User: The target is a DUF2240 family protein from a Thorarchaeota archaeon, possibly just one domain of it: MNGREVLLILAHLFRKQGCPVKVEEAVELLSFRWRFGTPSNVRRMLTVALQNDLISREGELLCPVFLFDRQALGPDLVGKLQDSVVVDTKFEPMH

The starting binder is a nanobody: QVQLQESGGGLVQAGGSLRLSCAASGYTFSIYRMGWYRQAPGKEREFVAAISPFGYIRYADSVKGRFTISRDNAKNTVYLQMNSLKPEDTAVYYCAATSIYDLLRDYWGQGTQVTVSS

A model of the two together, with the target as the first chain:
């Protein structure tokens, strides 16, 4: 999984929603609205992101720990990242 | 390819201090999240501390206030200052590095033994 793509996907989430974002809302947006991956792969991506300190979690709430441009990704880049989230099943899905 | 070498482990009395160092190869050190993990006999490896390329620092609850992680990008080195050591801190300490460009690939050092006697 390309960490640069993960950063772009997470930046898109937080540009659109701000922070904090609930875990289940993040999964719904990333999986179903923008279709970056299946819910199971998105949940694993969030686990990897937390483990690598790209996001922080308090209870159900996520925030980014990286600096990002506040401008949203354009529709072309969102389309290019469709189905890009594929994560090894050894990683536990975030709930 | 990243290579990591820990140093600074040893035997110390409870209440004492040690400073661990982890030297990393290459000028790309600045893009790596650097971390310290430890493994006591018969236990799973556990997280101790990490410092991101963005300056974000995180500690395990068991070491907060006693341990301090820092990095020196000019020397490609990460440090763990361990104060107020307890026998429960006895473990092999591992340095780990993860590039922000490949979050599924971790590089590990060979470990350094820390033994805290009562």
């Amino acid at each position: 999984m390309n960490g640069r793509e993960v950063l772009l996907i997470l930046a898109h989430l937080f540009r659109k929603q701000g922070c904090p974002v609930k875990v289940e809302e993040a999964v719904e947006l990333l999986s179903f609205r923008w279709r970056f991956g299946t819910p199971s792969n998105v949940r694993r991506m969030l686990t990897v992101a937390l483990q690598n300190d790209l996001i922080s979690r308090e209870g159900e709430l996520l925030c980014p720990v990286f600096l990002f441009d506040r401008q949203a990704l354009g529709p072309d880049l969102v389309g290019k990242l469709q189905d890009s989230v594929v994560v090894d099943t050894k990683f536990e899905p975030m709930h | 390819q990243v290579q990591l070498q820990e140093s600074g482990g040893g035997l110390v009395q409870a209440g004492g201090s040690l400073r661990l160092s982890c030297a990393a190869s290459g000028y790309t050190f600045s893009i790596y999240r650097m971390g310290w993990y430890r493994q006591a006999p018969g236990k799973e490896r556990e997280f101790v501390a990490a410092i991101s390329p963005f300056g974000y620092i995180r500690y395990a609850d068991s070491v907060k206030g006693r341990f301090t992680i820092s990095r020196d990008n000019a020397k490609n080195t990460v440090y763990l200052q361990m104060n107020s050591l307890k026998p429960e801190d006895t473990a092999v300490y591992y340095c780990a590095a993860t590039s922000i460009y490949d979050l599924l690939r971790d590089y590990w050092g060979q470990g350094t033994q820390v033994t805290v006697s009562s």

Where do they meet?

Advisor: The nanobody's three CDR loops face the target's N-terminus and first helix, a helix end and loop spanning V48 to L54, and loop residues V65, F66 and F91. All structures and outcomes here come from a model's predictions, with none measured in an experiment. Numbering runs sequentially along each chain, without an antibody scheme. Each mutant is compared with the reference, the best design so far.

User: In CDR3, binder L104 rests against target M1, V48 and F91. What does L104T do?

Advisor: Predicted binding is improved, and this mutant becomes the reference. T104 keeps target V48 and F91 but leaves M1. Binder I100 now touches target G3, while binder Y101 and D102 hydrogen-bond to target R4 and the M1 backbone, respectively. Binder F54 loses target F66, and binder L103 loses target L54. The smaller threonine may let CDR3 settle against the target's N-terminus.

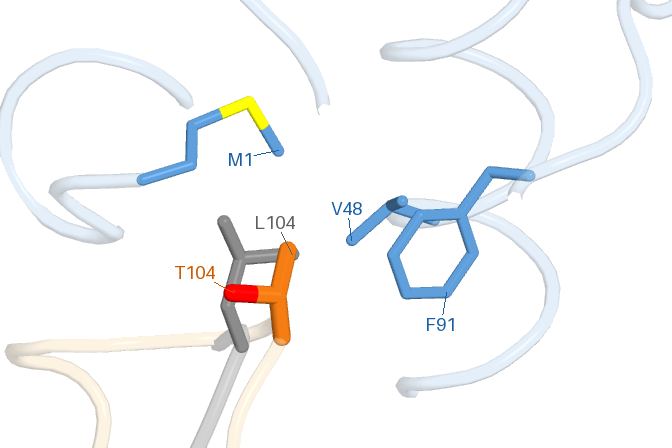
L104T beside target M1, V48 and F91, with the old side chain gray, the new one orange and target residues blue. Only one of the repeated predictions is pictured each time, with dashes for its possible hydrogen bonds; some don't hold up in repeat predictions, and the text doesn't count them.

User: What about I100V, L103Y and T104V together? Binder I100 touches target G3 and L7, L103 sits among target G3, V6, V48 and N52, and T104 meets target V48 and F91.

Advisor: The mutant is far less likely to bind, by the model, which finds no reliable placement for it. Tyrosine may crowd the space leucine fills, but the three edits cannot be separated.

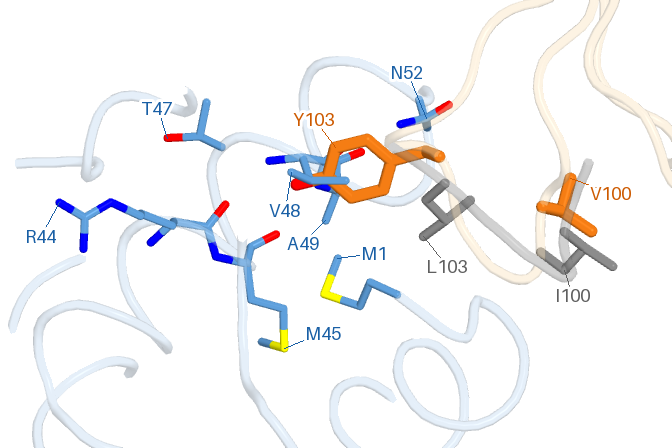
L103Y and I100V overlaid on the reference pose, near target M1, V48 and N52.

User: Binder Y101 contacts target R4, D102 bonds to the target's M1 backbone, and L103 fills its nonpolar niche. How do Y101K, D102Y and L103T fare?

Advisor: The modelled interface deteriorates sharply, leaving no dependable pose. Lysine would bring positive charge near target R4, tyrosine removes a carboxylate, and threonine offers less nonpolar surface. Any of these could contribute.

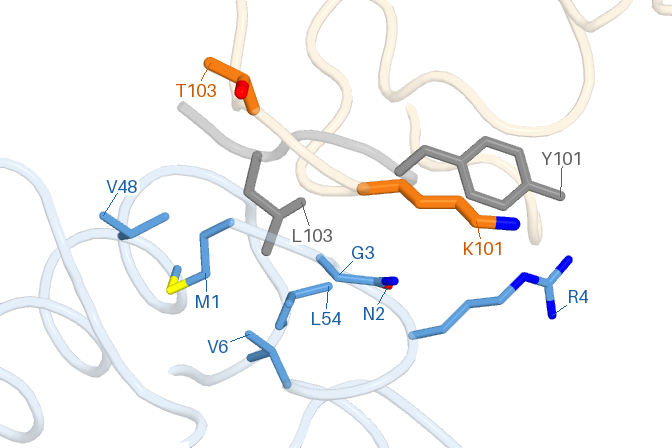
L103T and Y101K overlaid on the reference pose, near target G3, R4, V6 and V48.

User: In CDR2, binder R58 forms a salt bridge with target D53. What happens with R58Y?

Advisor: This is expected to be a much weaker binder, and the model cannot place it with confidence. Tyrosine has no positive charge to pair with the aspartate, which suggests that the salt bridge is an anchor.

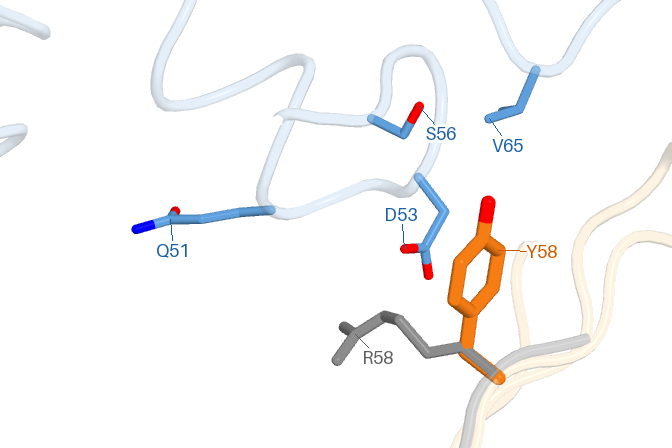
R58Y overlaid on the reference pose, near target Q51, D53 and V65.

User: And L103V alone? Besides its side-chain packing, binder L103 uses its backbone to hydrogen-bond with target M1 and N52.

Advisor: Predicted binding is greatly reduced, with no convincing pose. Valine is still nonpolar, but it is shorter and branches next to the backbone, so it probably cannot fill the pocket by target V6 and V48 as leucine does.

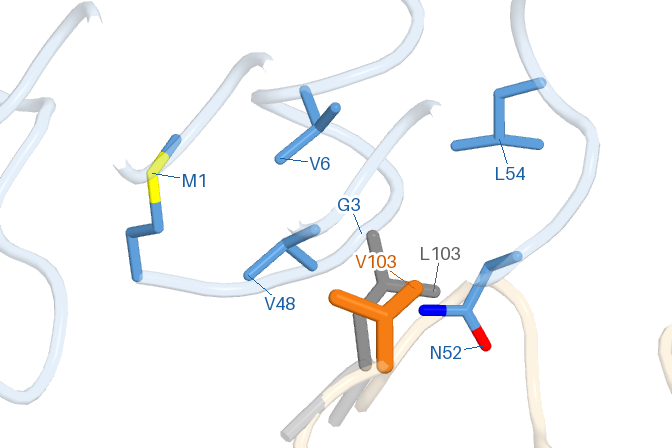
L103V among target M1, G3, V6, V48, N52 and L54.

User: Binder Y32, in CDR1, has no steady contact with the target. How does Y32F compare?

Advisor: The mutant is more likely to bind, by the model, so F32 joins T104 in the reference. The phenylalanine makes no steady contact either, and the contacts do not explain the gain.

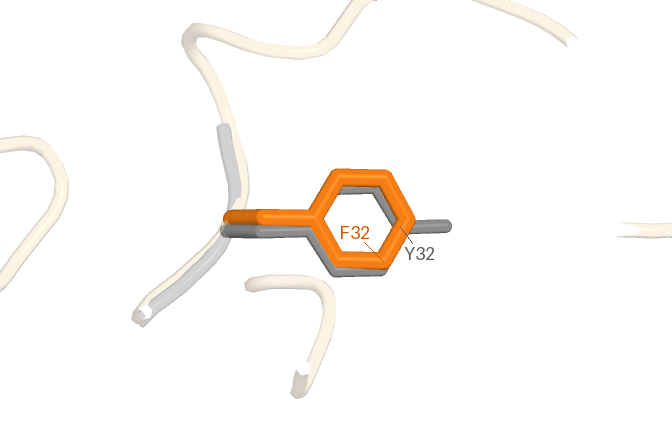
Y32F, with no target residue near enough to be drawn.

User: What does L103N do at the spot bounded by target G3, V6, V48 and N52?

Advisor: Predicted binding drops steeply, and no trustworthy pose emerges. Asparagine resembles leucine in shape, but its amide would probably give up water for poor hydrogen-bonding partners among the valines.

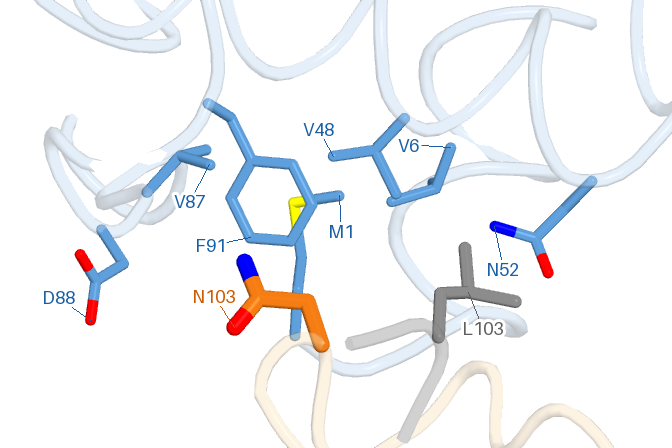
L103N overlaid on the reference pose, near target M1, V6, V48 and N52.

User: Binder Y56 lies against target D53, V65 and F66. Suppose Y56W comes with L103T in the pocket and T104I beside target V48 and F91?

Advisor: A much weaker binder is expected, with its position left uncertain. Losing L103 could be enough, given the single edits there, so this says little about tryptophan at 56 or isoleucine at 104.

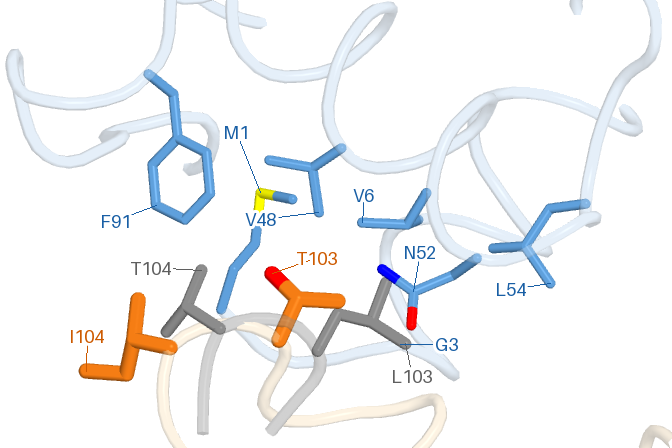
L103T and T104I overlaid on the reference pose, near target V6, V48 and F91.

User: How about S52T, P53K and Y56F in CDR2? Binder S52 and P53 have no steady contacts, while Y56 touches target D53, V65 and F66.

Advisor: The modelled interface improves, and all three edits are carried forward. Binder T52 grazes target N52 and D53, and binder K53 makes no steady contact. F56 keeps target D53 and V65 but leaves F66, while binder F32 now reaches target L54. The hydroxyl at 56 seems dispensable, though no one edit can take the credit.

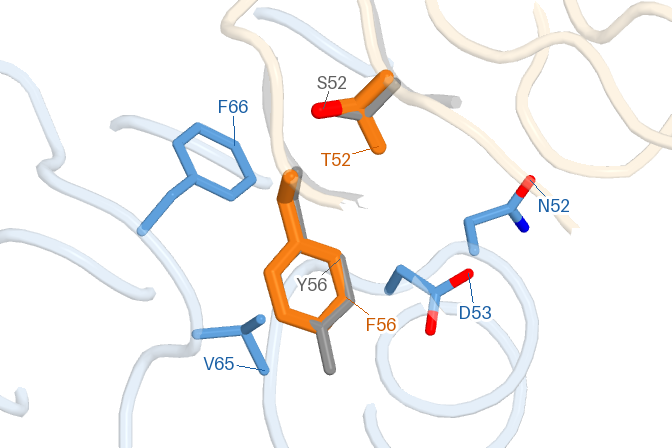
Y56F and S52T beside target N52, D53, V65 and F66.

User: Binder R33, in CDR1, leans on target N52 and makes a salt bridge with target D53. What follows from R33H?

Advisor: By the model, binding becomes far less likely, and no pose is well supported. Histidine is shorter and mostly uncharged at neutral pH, so it probably cannot sustain the salt bridge. Target D53 appears to need both arginines.

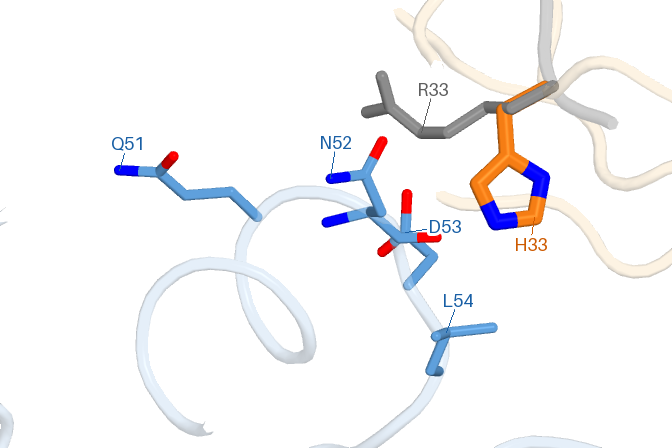
R33H overlaid on the reference pose, near target Q51, N52, D53 and L54.

User: Binder D106, late in CDR3, holds no steady target contact. What about D106P?

Advisor: This is expected to be a stronger binder, and it becomes the reference. P106 has no steady contact either, but binder R33 gains a hydrogen bond to the backbone of target Q51. Proline may stiffen the loop in a useful shape, or removing the negative charge may help.

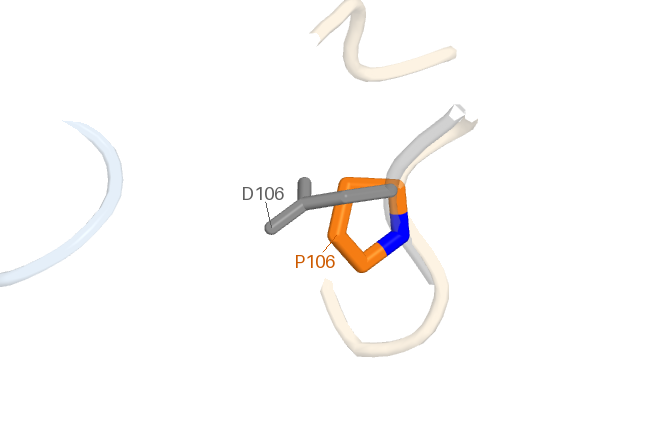
D106P, with no target residue within drawing range.

User: Binder F32 now touches target N52 and L54, T98 brushes target N52, and T104 meets target V48 and F91. What do F32L, T98D and T104P give?

Advisor: Predicted binding is much reduced, and the placement is unreliable. Aspartate might bury a charge near target N52, and proline at 104 could distort the backbone next to L103. Which edit matters is unresolved.

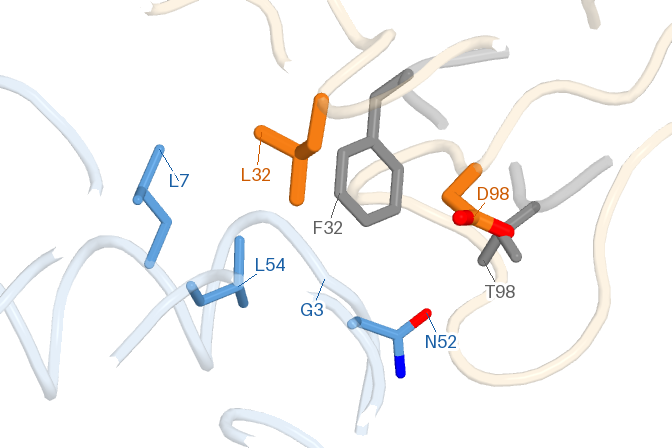
F32L and T98D near target G3, L7, N52 and L54.

User: Consider F32Y, I100T and L103Y. Binder F32 contacts target N52 and L54, I100 lies on target G3 and R4, and L103 occupies the pocket.

Advisor: The modelled interface deteriorates badly, with no credible pose. The mutant undoes the helpful Y32F, makes position 100 more polar and replaces L103 with a bulky ring, so several causes are plausible.

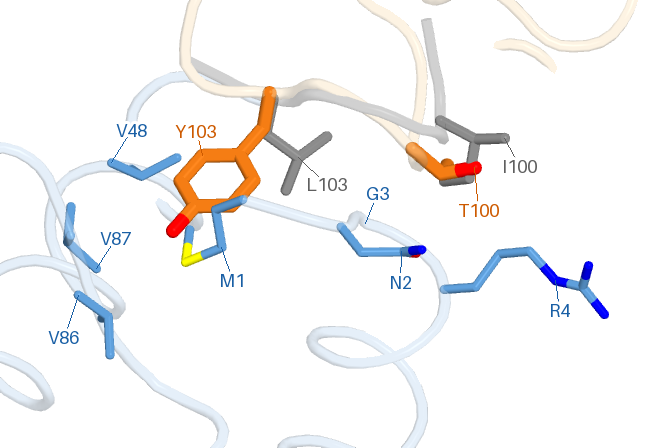
L103Y and I100T overlaid on the reference pose, near target M1, G3, R4 and V48.

User: And F32L with Y101N and R105K? Binder F32 touches target N52 and L54, Y101 rests on target R4, and R105 has no steady partner.

Advisor: Predicted binding is improved, and the reference takes all three edits. Binder L32 keeps only target L54, N101 hydrogen-bonds to target R4, and K105 has no steady contact. Binder R33 adds packing against target D53, and binder T98 gains a hydrogen bond to target N52 as L103 stops packing there. The new polar contacts may help, though the edits are not isolated. Leucine at 32 is evidently tolerated, which points to T98D or T104P in the earlier F32L mutant.

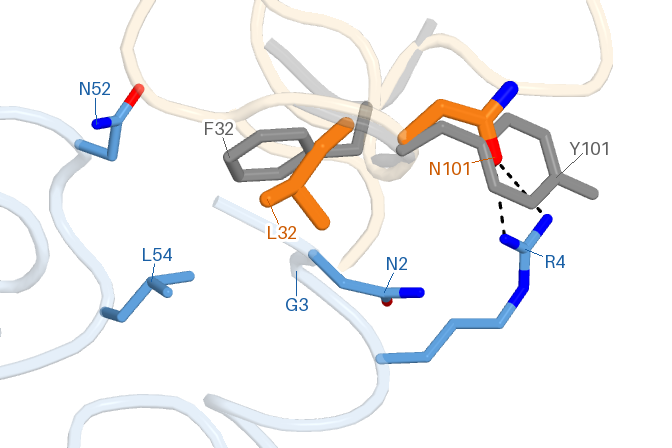
Y101N and F32L near target R4, N52 and L54.

User: Binder L103 now nestles against target G3, V6 and V48, with backbone bonds to target M1 and N52. What does L103F do?

Advisor: The mutant is expected to be a far weaker binder. F103 keeps target G3, V6 and the N52 bond and reaches L7 and L54, but loses V48 and the M1 bond. Binder I100 gains target L7. However, binder D102 loses its bond to target M1, binder L32 leaves target L54, and binder R33 stops packing against target D53. The ring probably shifts the loop away from the target's N-terminus.

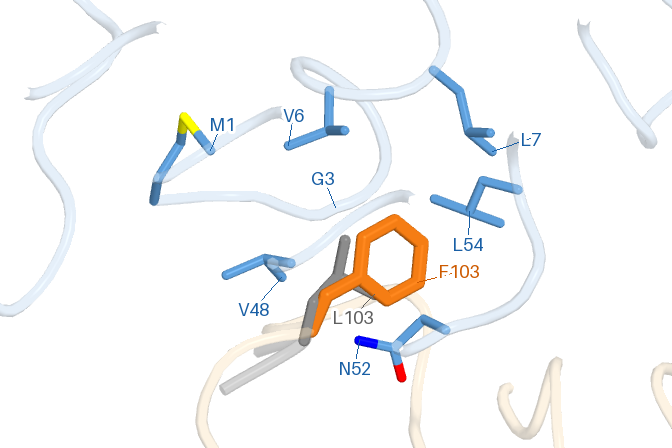
L103F among target M1, G3, V6, L7, V48, N52 and L54.

User: What about N101L, L103A and T104S? Binder N101 bonds to target R4, L103 fills the pocket, and T104 touches target V48 and F91.

Advisor: The model rates binding far less likely and settles on no clear pose. Leucine's side chain cannot hydrogen-bond to target R4, and alanine and serine both shed nonpolar surface. The losses may add up.

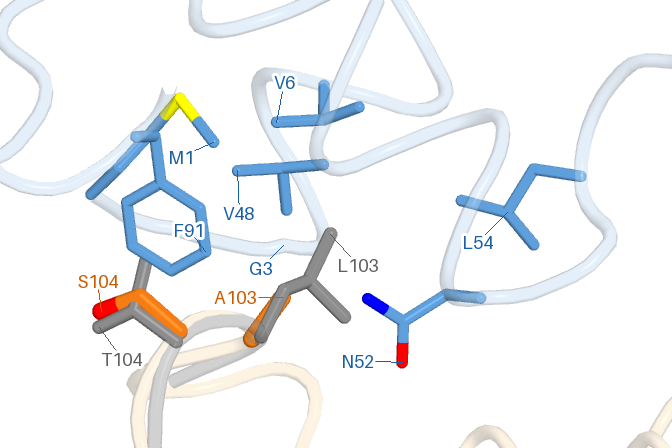
L103A and T104S overlaid on the reference pose, near target V6, V48 and F91.

User: Which design is best overall?

Advisor: The current reference has a confidently modelled interface and is expected to be a much stronger binder than the start. It carries Y32L, S52T, P53K, Y56F, Y101N, L104T, R105K and D106P: QVQLQESGGGLVQAGGSLRLSCAASGYTFSILRMGWYRQAPGKEREFVAAITKFGFIRYADSVKGRFTISRDNAKNTVYLQMNSLKPEDTAVYYCAATSINDLTKPYWGQGTQVTVSS

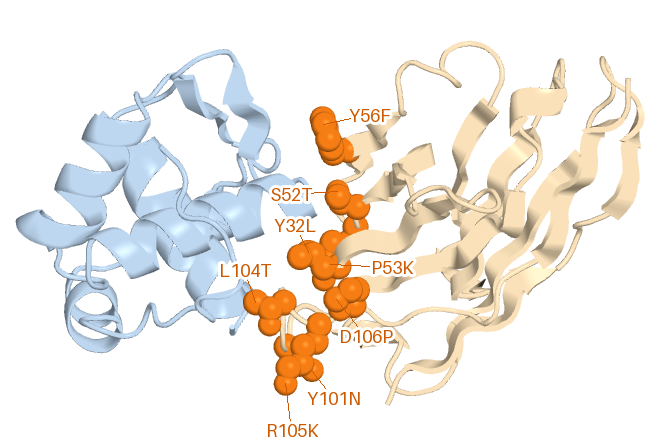
The whole final complex, with the target pale blue, the binder pale orange and side chains that differ from the start as orange spheres.

User: What does this target want from a binder?

Advisor: The predictions favor two anchors: arginines at binder 33 and 58 pairing with target D53, and leucine at binder 103 against target G3, V6 and V48. Around that leucine, they favor a CDR3 that hydrogen-bonds to the target's N-terminus, through the backbones of I100 and L103 and through N101 and D102. Threonine at 104 is preferred over leucine beside target V48 and F91, and proline over aspartate at 106.

With less direct evidence, the best design pairs binder T98 with target N52, and sets nonpolar binder L32, F54 and F56 against target L54, F66 and V65, respectively. The predictions argue against giving up either arginine's charge, or making position 103 smaller, polar or aromatic.